The target is the addiction module toxin RelE from Alphaproteobacteria.

Target sequence: MDKAPVHTVVATLAFQKRAKALGVSEAELNAIYDLYQSNPGFGKVEPRTGGLRKGRVAKAATGKSGGYRVFSFFADAANPVFLLWMIDKTDDDSLTGEQKNAFKAALAKLKKELRK

Starting nanobody, numbered sequentially along the chain: QVQLVESGGGSVQAGGSLRLSCAASGSTSSPSNMGWFRQAPGKEREGVAALRWRSGSAYYANSVKGRFTVSLDNAKNTVYLQMNSLKPEDTALYYCAALYVDKDDDGDEVAIYYWGQGTQVTVSA

A model of the two together, with the target as the first chain:
């Protein structure tokens, strides 16, 4: 079958290690990758992070209140979406201020690389 | 509230074929992605095949490529899994799953996976 366009997803090593640490099943992880391949701009930009998006992914059968938060960066359609971090809402509500500052710095560097 | 209704499971001899169906209802929108997962006794649940709804793009696990085909009926919000050349290793509980993008109580987007109850496929040697 001729392939319709899908967007490139780059899951960083940190994201992959974090997903494993949270016990995310391979089925759930593949579903998350498929979500971003189809919807690279999924999520809402977190304030003061330089463009980090927080996407909400509910676990099966738990409804909208539970599940994972996936942190991503998507500059534009000419670039991959980067999956950078992940939290389980039952353990954490959001990133710490320190984590936000670290991501802001990392995103500033990434943005410079993409402009090259 | 989305409901997934699976059908078509059963027992078949090796080399045979089965066709699974999964119909989604309870939403005014189409799913973003829809597909099939399976879980054999003592193993982790694994992805088998999936479709991106808008494009019709399909993804297959390496173990089923060339033997399984996923397709959709847009009008019925239904995905099918045609399983040919079945092997005893294909014996598993097969789950339909659908991904919808919906809104939470604050109006923010949330991706929600819905799962069917599963349909048993048993392949005899």
């Amino acid at each position: 079958m001729d392939k319709a366009p899908v967007h490139t997803v780059v899951a960083t090593l940190a994201f992959q290690k974090r997903a494993k640490a949270l016990g995310v099943s391979e089925a759930e992880l593949n579903a998350i990758y498929d979500l971003y391949q189809s919807n690279p701009g999924f999520g809402k930009v977190e304030p003061r992070t330089g463009g980090l998006r927080k996407g909400r992914v509910a676990k099966a059968a738990t409804g909208k209140s539970g599940g994972y938060r996936v942190f991503s960066f998507f500059a534009d359609a000419a670039n991959p979406v980067f999956l950078l971090w992940m939290i389980d809402k039952t353990d954490d509500d959001s990133l710490t201020g320190e984590q936000k500052n670290a991501f802001k710095a990392a995103l500033a560097k990434l943005k410079k690389e993409l402009r090259k | 509230q989305v409901q997934l209704v699976e059908s078509g499971g059963g027992s078949v001899q090796a080399g045979g074929s089965l066709r699974l169906s999964c119909a989604a209802s309870g939403s005014t929108s189409s799913p973003s992605n829809m597909g099939w997962f399976r879980q054999a006794p003592g193993k982790e649940r694994e992805g088998v095949a999936a479709l991106r709804w808008r494009s019709g793009s399909a993804y297959y696990a390496n173990s089923v490529k060339g033997r399984f085909t996923v397709s959709l009926d847009n009008a019925k919000n239904t995905v099918y899994l045609q399983m040919n050349s079945l092997k005893p290793e294909d014996t598993a509980l097969y789950y339909c799953a659908a991904l919808y993008v919906d809104k939470d109580d604050d109006g923010d987007e949330v991706a929600i996976y819905y799962w069917g109850q599963g349909t048993q496929v048993t392949v005899s040697a």

All structures and binding effects here are computed predictions, and none has been measured.

## A111V in CDR3

Should A111V be made, recognition of the target is predicted to deteriorate sharply. In the starting design, our first reference, the binder's A111 nestles against target L35, F42 and V57, while its backbone hydrogen-bonds to the backbone of target R56 and A58. With valine, no reliable bound arrangement emerges. Backbone pairing holds two chains very close, so there is probably no room for a branched side chain. Alanine stays.

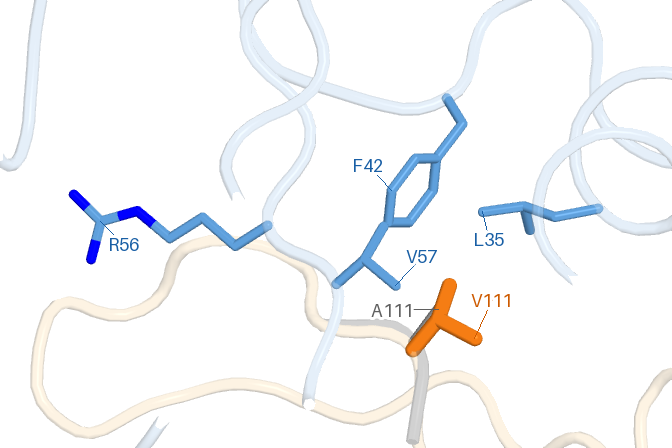
A111V beside target L35, F42, R56 and V57, with the old side chain in gray, the new one in orange and target residues in blue. Each close-up shows one of several predicted models, with close polar atoms joined by dashes; the text counts only contacts that most of the models share.

## N33K in CDR1

Basically, N33K pushes predicted binding downward. The binder's N33 only grazes target D34, and on paper a lysine could form a salt bridge with that acid. However, the variant cannot be placed on the target with confidence, so there are no new contacts to explain the loss. Lysine may simply be too long here, and N33 is kept.

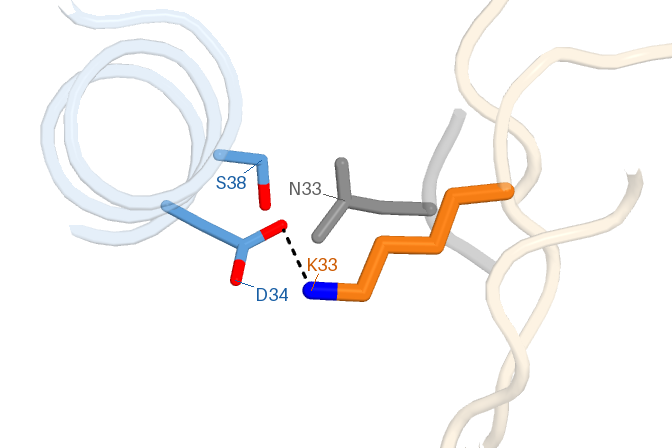
N33K with target D34 and S38.

## L99R in CDR3

Tried L99R; binding to the target drops steeply, per the model. The binder's L99 rests against target L35, a hydrophobic pairing, whereas the arginine variant has no dependable binding geometry. A likely reason is the cost of pulling a charged group out of water and into nonpolar surroundings. The starting design remains the reference.

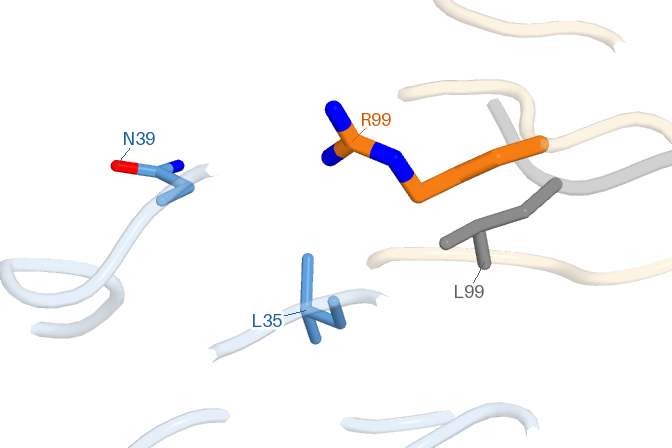
L99R with target L35 and N39.

## V110W in CDR3

Grafting V110W onto the reference greatly improves its predicted grip on the target. The binder's V110 touches target R56 and K64. Tryptophan keeps both and extends to V57 and A58. Arginine and lysine have long hydrocarbon stems that a flat ring can lie against, and their charges can interact with its face, which plausibly explains the gain.

The surroundings shift too. Binder R54 gains a hydrogen bond to the backbone of target P5, binder Y59 reaches target A27, and binder D108 settles against target R56. Meanwhile, binder D104 loses its salt bridge to R56, and binder A111 and Y113 let go of target F42 and A31, respectively. This variant becomes the reference.

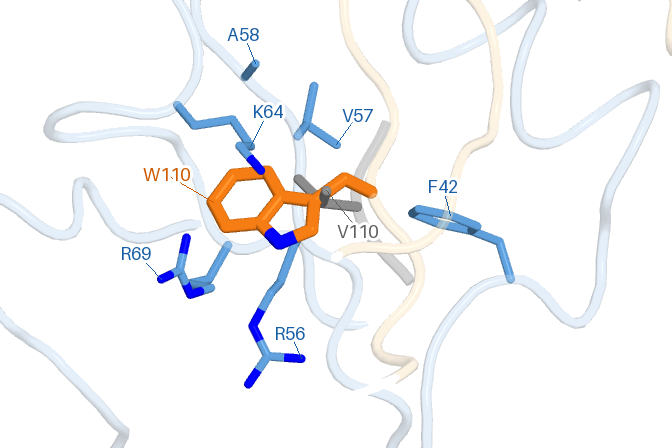
V110W with target F42, R56, V57, A58, K64 and R69.

## I112E in CDR3

I112E is worth a look, because it is predicted to impair binding despite attractive contacts. The binder's I112 leans on target K64. Glutamate keeps that contact, adds a salt bridge to the same lysine and touches target A58, so the contacts alone don't account for the result. Perhaps the charge pair fails to repay the water each partner gives up. Isoleucine is retained.

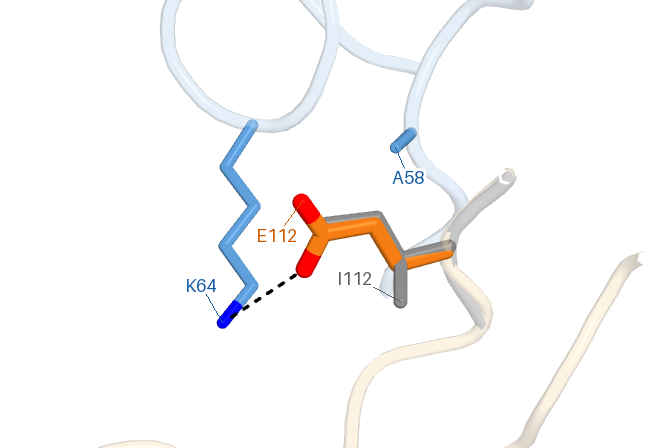
I112E with target A58 and K64.

## Y113W in CDR3

Should Y113W be made, recognition of the target is expected to improve. In the current reference, the binder's Y113 lies against target K59 and A60. Tryptophan gives up K59, keeps A60 and reaches A31 on the target's helix. The larger ring seems to span the space between helix and loop, where the small alanines leave a nonpolar surface accessible. W113 joins W110 in the reference.

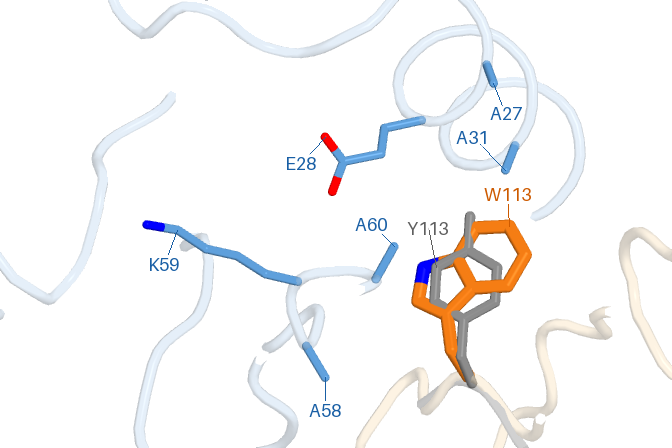
Y113W with target A27, E28, A31, A58, K59 and A60.

## Y59Q in CDR2

Basically, Y59Q moves predicted binding almost nowhere. The binder's Y59 contacts target E26 and N30. Glutamine keeps N30, drops E26 and hydrogen-bonds to target D34, while binder R54 picks up a contact with target S38. Either these changes cancel or this position contributes little. The reference keeps its tyrosine.

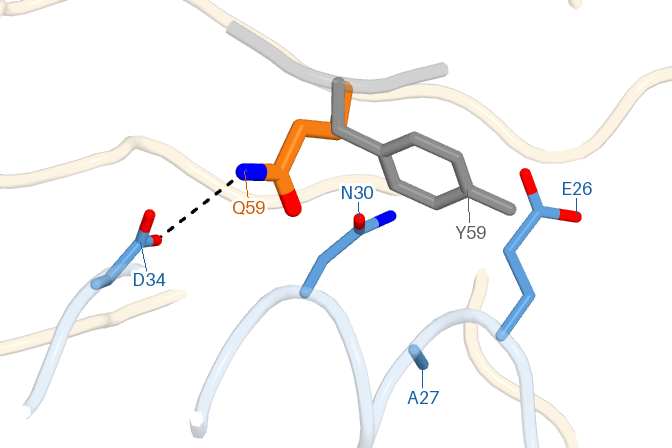
Y59Q with target E26, A27, N30 and D34.

## S32V in CDR1

Tried S32V; binding to the target rises, per the model. In the reference, the binder's S32 only skims target D34, L35, S38 and N39. Valine sits firmly against D34 and L35, apparently replacing a poorly used hydroxyl with a compact hydrophobic group that suits the leucine. The gain comes even though binder W110 and I112 both lose touch with target K64. V32 is carried forward.

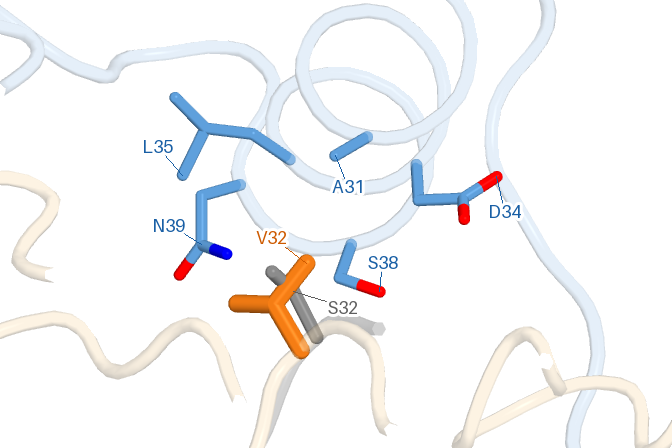
S32V with target A31, D34, L35, S38 and N39.

## A111S in CDR3

Grafting A111S onto the reference leaves its predicted grip essentially unchanged. The binder's A111 touches target L35 and V57 and pairs with the backbone of target R56 and A58. Serine loses the hydrophobic contacts but keeps the R56 pairing and still hydrogen-bonds to the A58 backbone. Elsewhere, binder Y59 trades a hydrogen bond to target D34 for contact with A27, binder N33 leaves target A31, and binder W113 loses a hydrogen bond to the A58 backbone.

Taken with the valine result, this suggests that size matters more than polarity at position 111. With nothing gained, alanine stays.

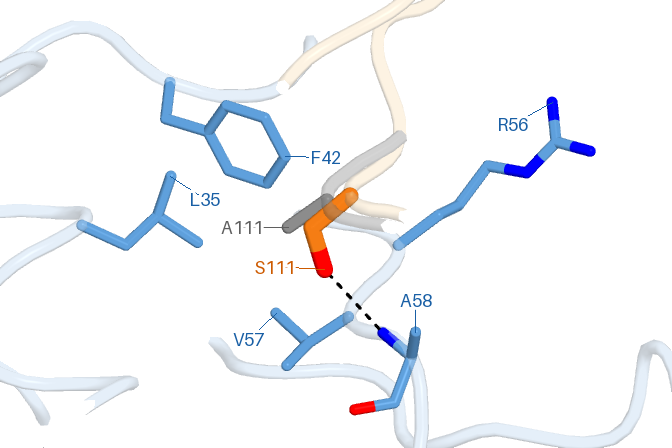
A111S with target L35, F42, R56, V57 and A58.

## L99H in CDR3

L99H is worth a look, because it weakens modelled binding while keeping the same partner. The binder's L99 now rests on target A31, and histidine does too. Binder N74, W110 and I112 gain contacts with target M1, K64 and A58, respectively. Against that, binder N33 loses target A31, and hydrogen bonds disappear from binder R52 to target Q37 and from binder W113 to the target's A58 backbone.

Both arginine and histidine do worse than leucine, so this spot probably prefers a nonpolar side chain. L99 is kept.

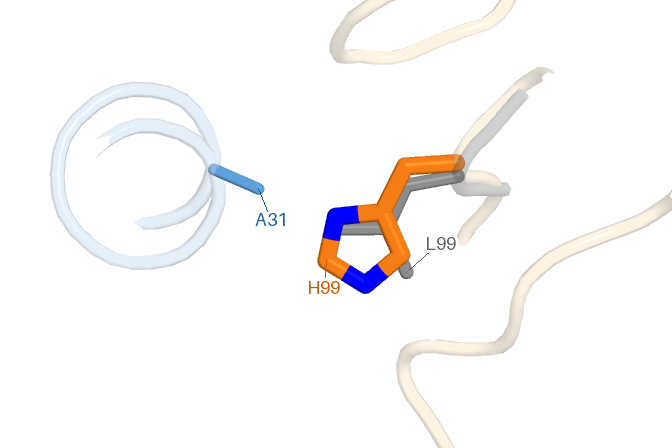
L99H with target A31.

## V32N in CDR1

Should V32N be made, predicted recognition of the target will deteriorate badly. The binder's V32 touches target D34 and L35, whereas asparagine holds only L35. Its amide gains no hydrogen bond to the target to offset sitting beside a leucine. Since serine also trails valine, hydrophobic character looks like the key at this position. The reference keeps V32.

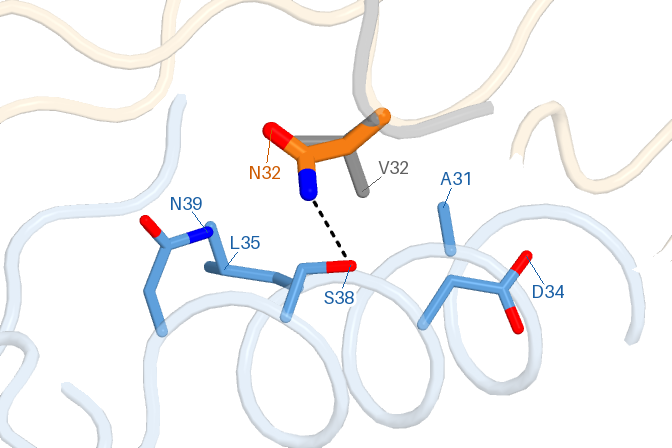
V32N with target A31, D34, L35, S38 and N39.

## R52G in CDR2

Basically, R52G pushes predicted binding upward. The binder's R52 looks useful: it lies against target D34 and Q37, with a salt bridge to the first and a hydrogen bond to the second. Glycine has no side chain and scarcely reaches D34. In exchange, binder S55 meets target V6, and binder W110 regains target K64.

One reading is that the arginine's bulk costs more than its polar bonds return, and removing it lets the loops seat better. This variant is the new reference.

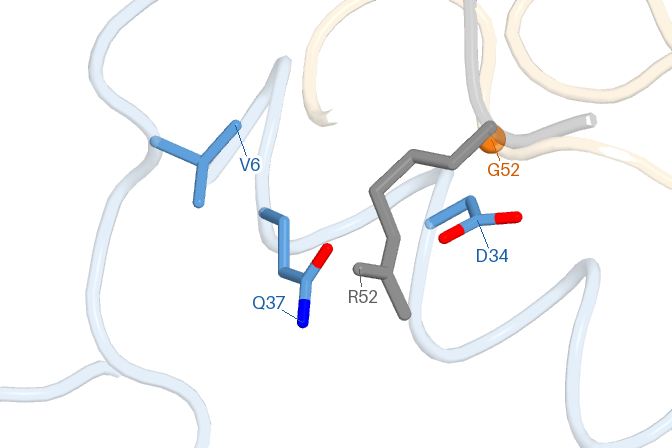
R52G with target V6, D34 and Q37.

## Y59T in CDR2

Tried Y59T; binding to the target holds about steady, per the model. In this reference, the binder's Y59 touches target N30 and D34 and hydrogen-bonds to D34. The much shorter threonine keeps only N30. Losing both ring and hydrogen bond at no clear cost suggests that neither carries much of the interface. The reference is unchanged.

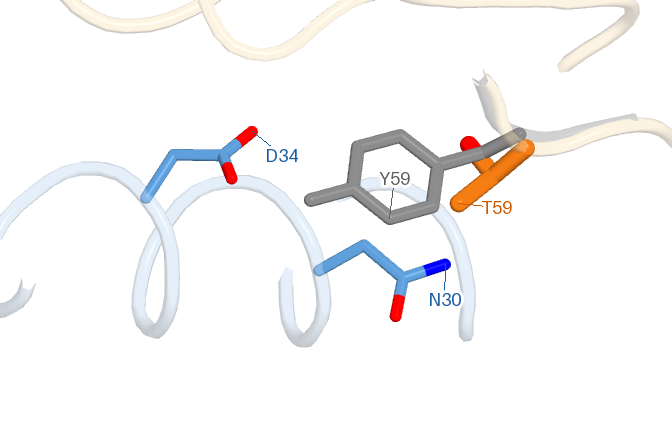
Y59T with target N30 and D34.

## Y59N in CDR2

Grafting Y59N onto the reference leaves its computed grip much as it was. Like threonine, asparagine at binder position 59 stays against target N30 and gives up the tyrosine's contact and hydrogen bond with D34. A small polar group seems adequate beside this polar stretch of helix, but offers no advantage, so Y59 remains.

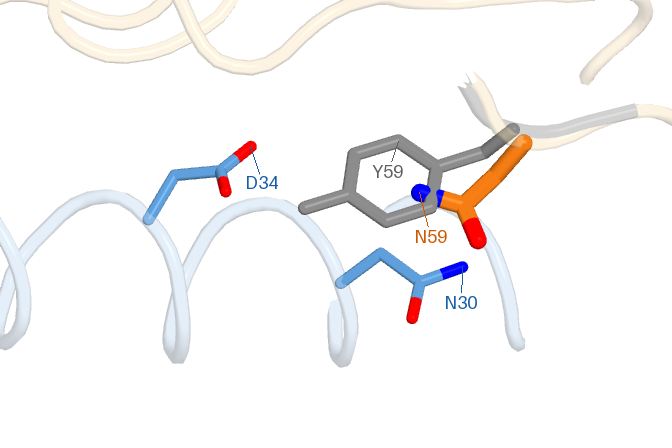
Y59N with target N30 and D34.

## G52K in CDR2

G52K is worth a look, because it lowers predicted binding even as it restores a salt bridge. Where the binder's G52 hardly meets target D34, lysine lies against it and pairs with its charge. However, binder S55 loses target V6, and binder Y59 moves toward target A27, giving up its contact and hydrogen bond with D34.

Arginine and lysine both bridge to D34 and both trail glycine, which supports the idea that a long, positive side chain gets in the way here. G52 stays.

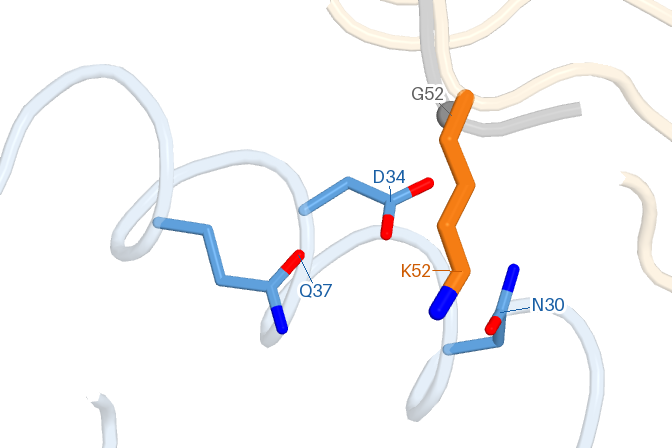
G52K with target N30, D34 and Q37.

## W113V in CDR3

Should W113V be made, recognition of the target is predicted to fall off severely. The binder's W113 spans target A31 and A60, while valine just brushes A60. Binder R54 also loses its side contact with target A4, and binder Y59 slides from target D34 to E26 and A27. Valine is hydrophobic too, so the problem is probably reach, consistent with tryptophan also beating tyrosine. W113 is retained.

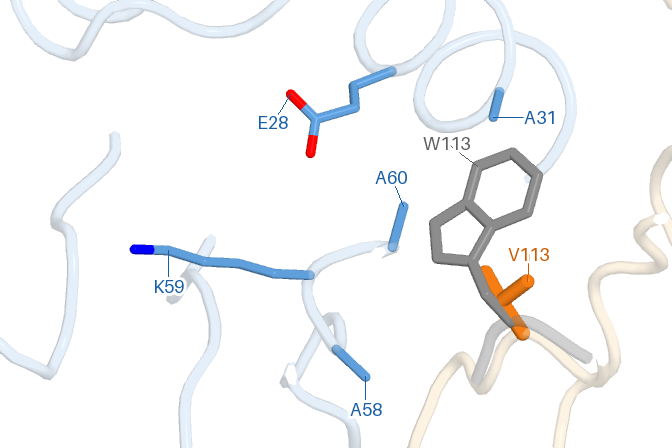
W113V with target E28, A31, A58, K59 and A60.

## Y59F in CDR2

Basically, Y59F takes predicted binding nowhere in particular. Without its hydroxyl, the ring at binder position 59 loses target D34, keeps N30 and shifts onto E26 and A27. Binder I112 also regains target K64. Glutamine, threonine, asparagine and phenylalanine each roughly match tyrosine, so the position appears tolerant. The reference stands.

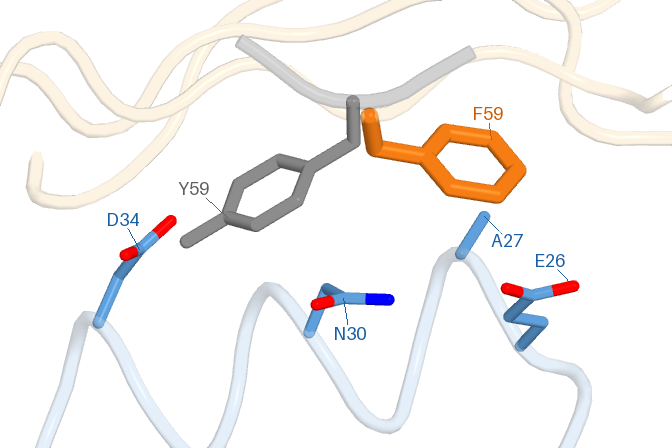
Y59F with target E26, A27, N30 and D34.

## What the predictions favor

The best design overall carries S32V, R52G, V110W and Y113W. It is predicted to bind far better than the starting nanobody, with a confidently modelled interface.

Final sequence: QVQLVESGGGSVQAGGSLRLSCAASGSTSSPVNMGWFRQAPGKEREGVAALGWRSGSAYYANSVKGRFTVSLDNAKNTVYLQMNSLKPEDTALYYCAALYVDKDDDGDEWAIWYWGQGTQVTVSA

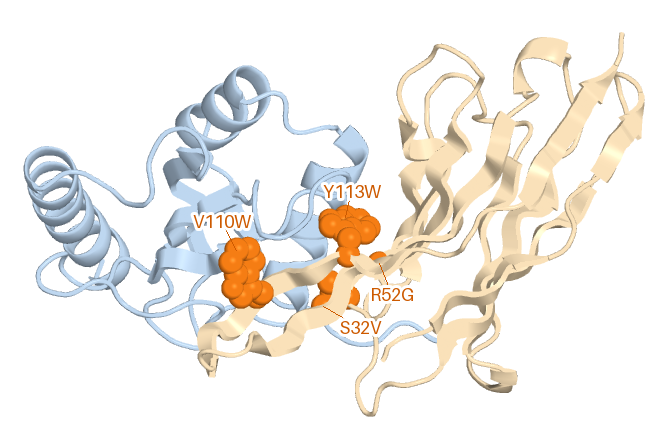
The final complex, with the target in pale blue, the binder in pale orange and the side chains that differ from the start as orange spheres.

The predictions favor a CDR3 that pairs its backbone with target R56 and A58 through a small residue at binder position 111, either alanine or serine. They favor large aromatics nearby: W110 across target R56, V57, A58 and K64, and W113 between target A31 and A60. Facing the target's helix around A31 and L35, the binder does best with nonpolar V32 and L99, alongside N33, which ends up hydrogen-bonded to target D34.

In CDR2, glycine is preferred at position 52, with binder R54 and S55 lying against the target's N-terminal segment from A4 to V6. Position 59 accepts every replacement tried.

The predictions argue against valine at binder positions 111 and 113, polar replacements at 32 and 99, and lysine at 33. They also discourage chasing salt bridges: arginine or lysine at 52 and glutamate at 112 each form one, yet each is expected to bind less well than the uncharged alternative.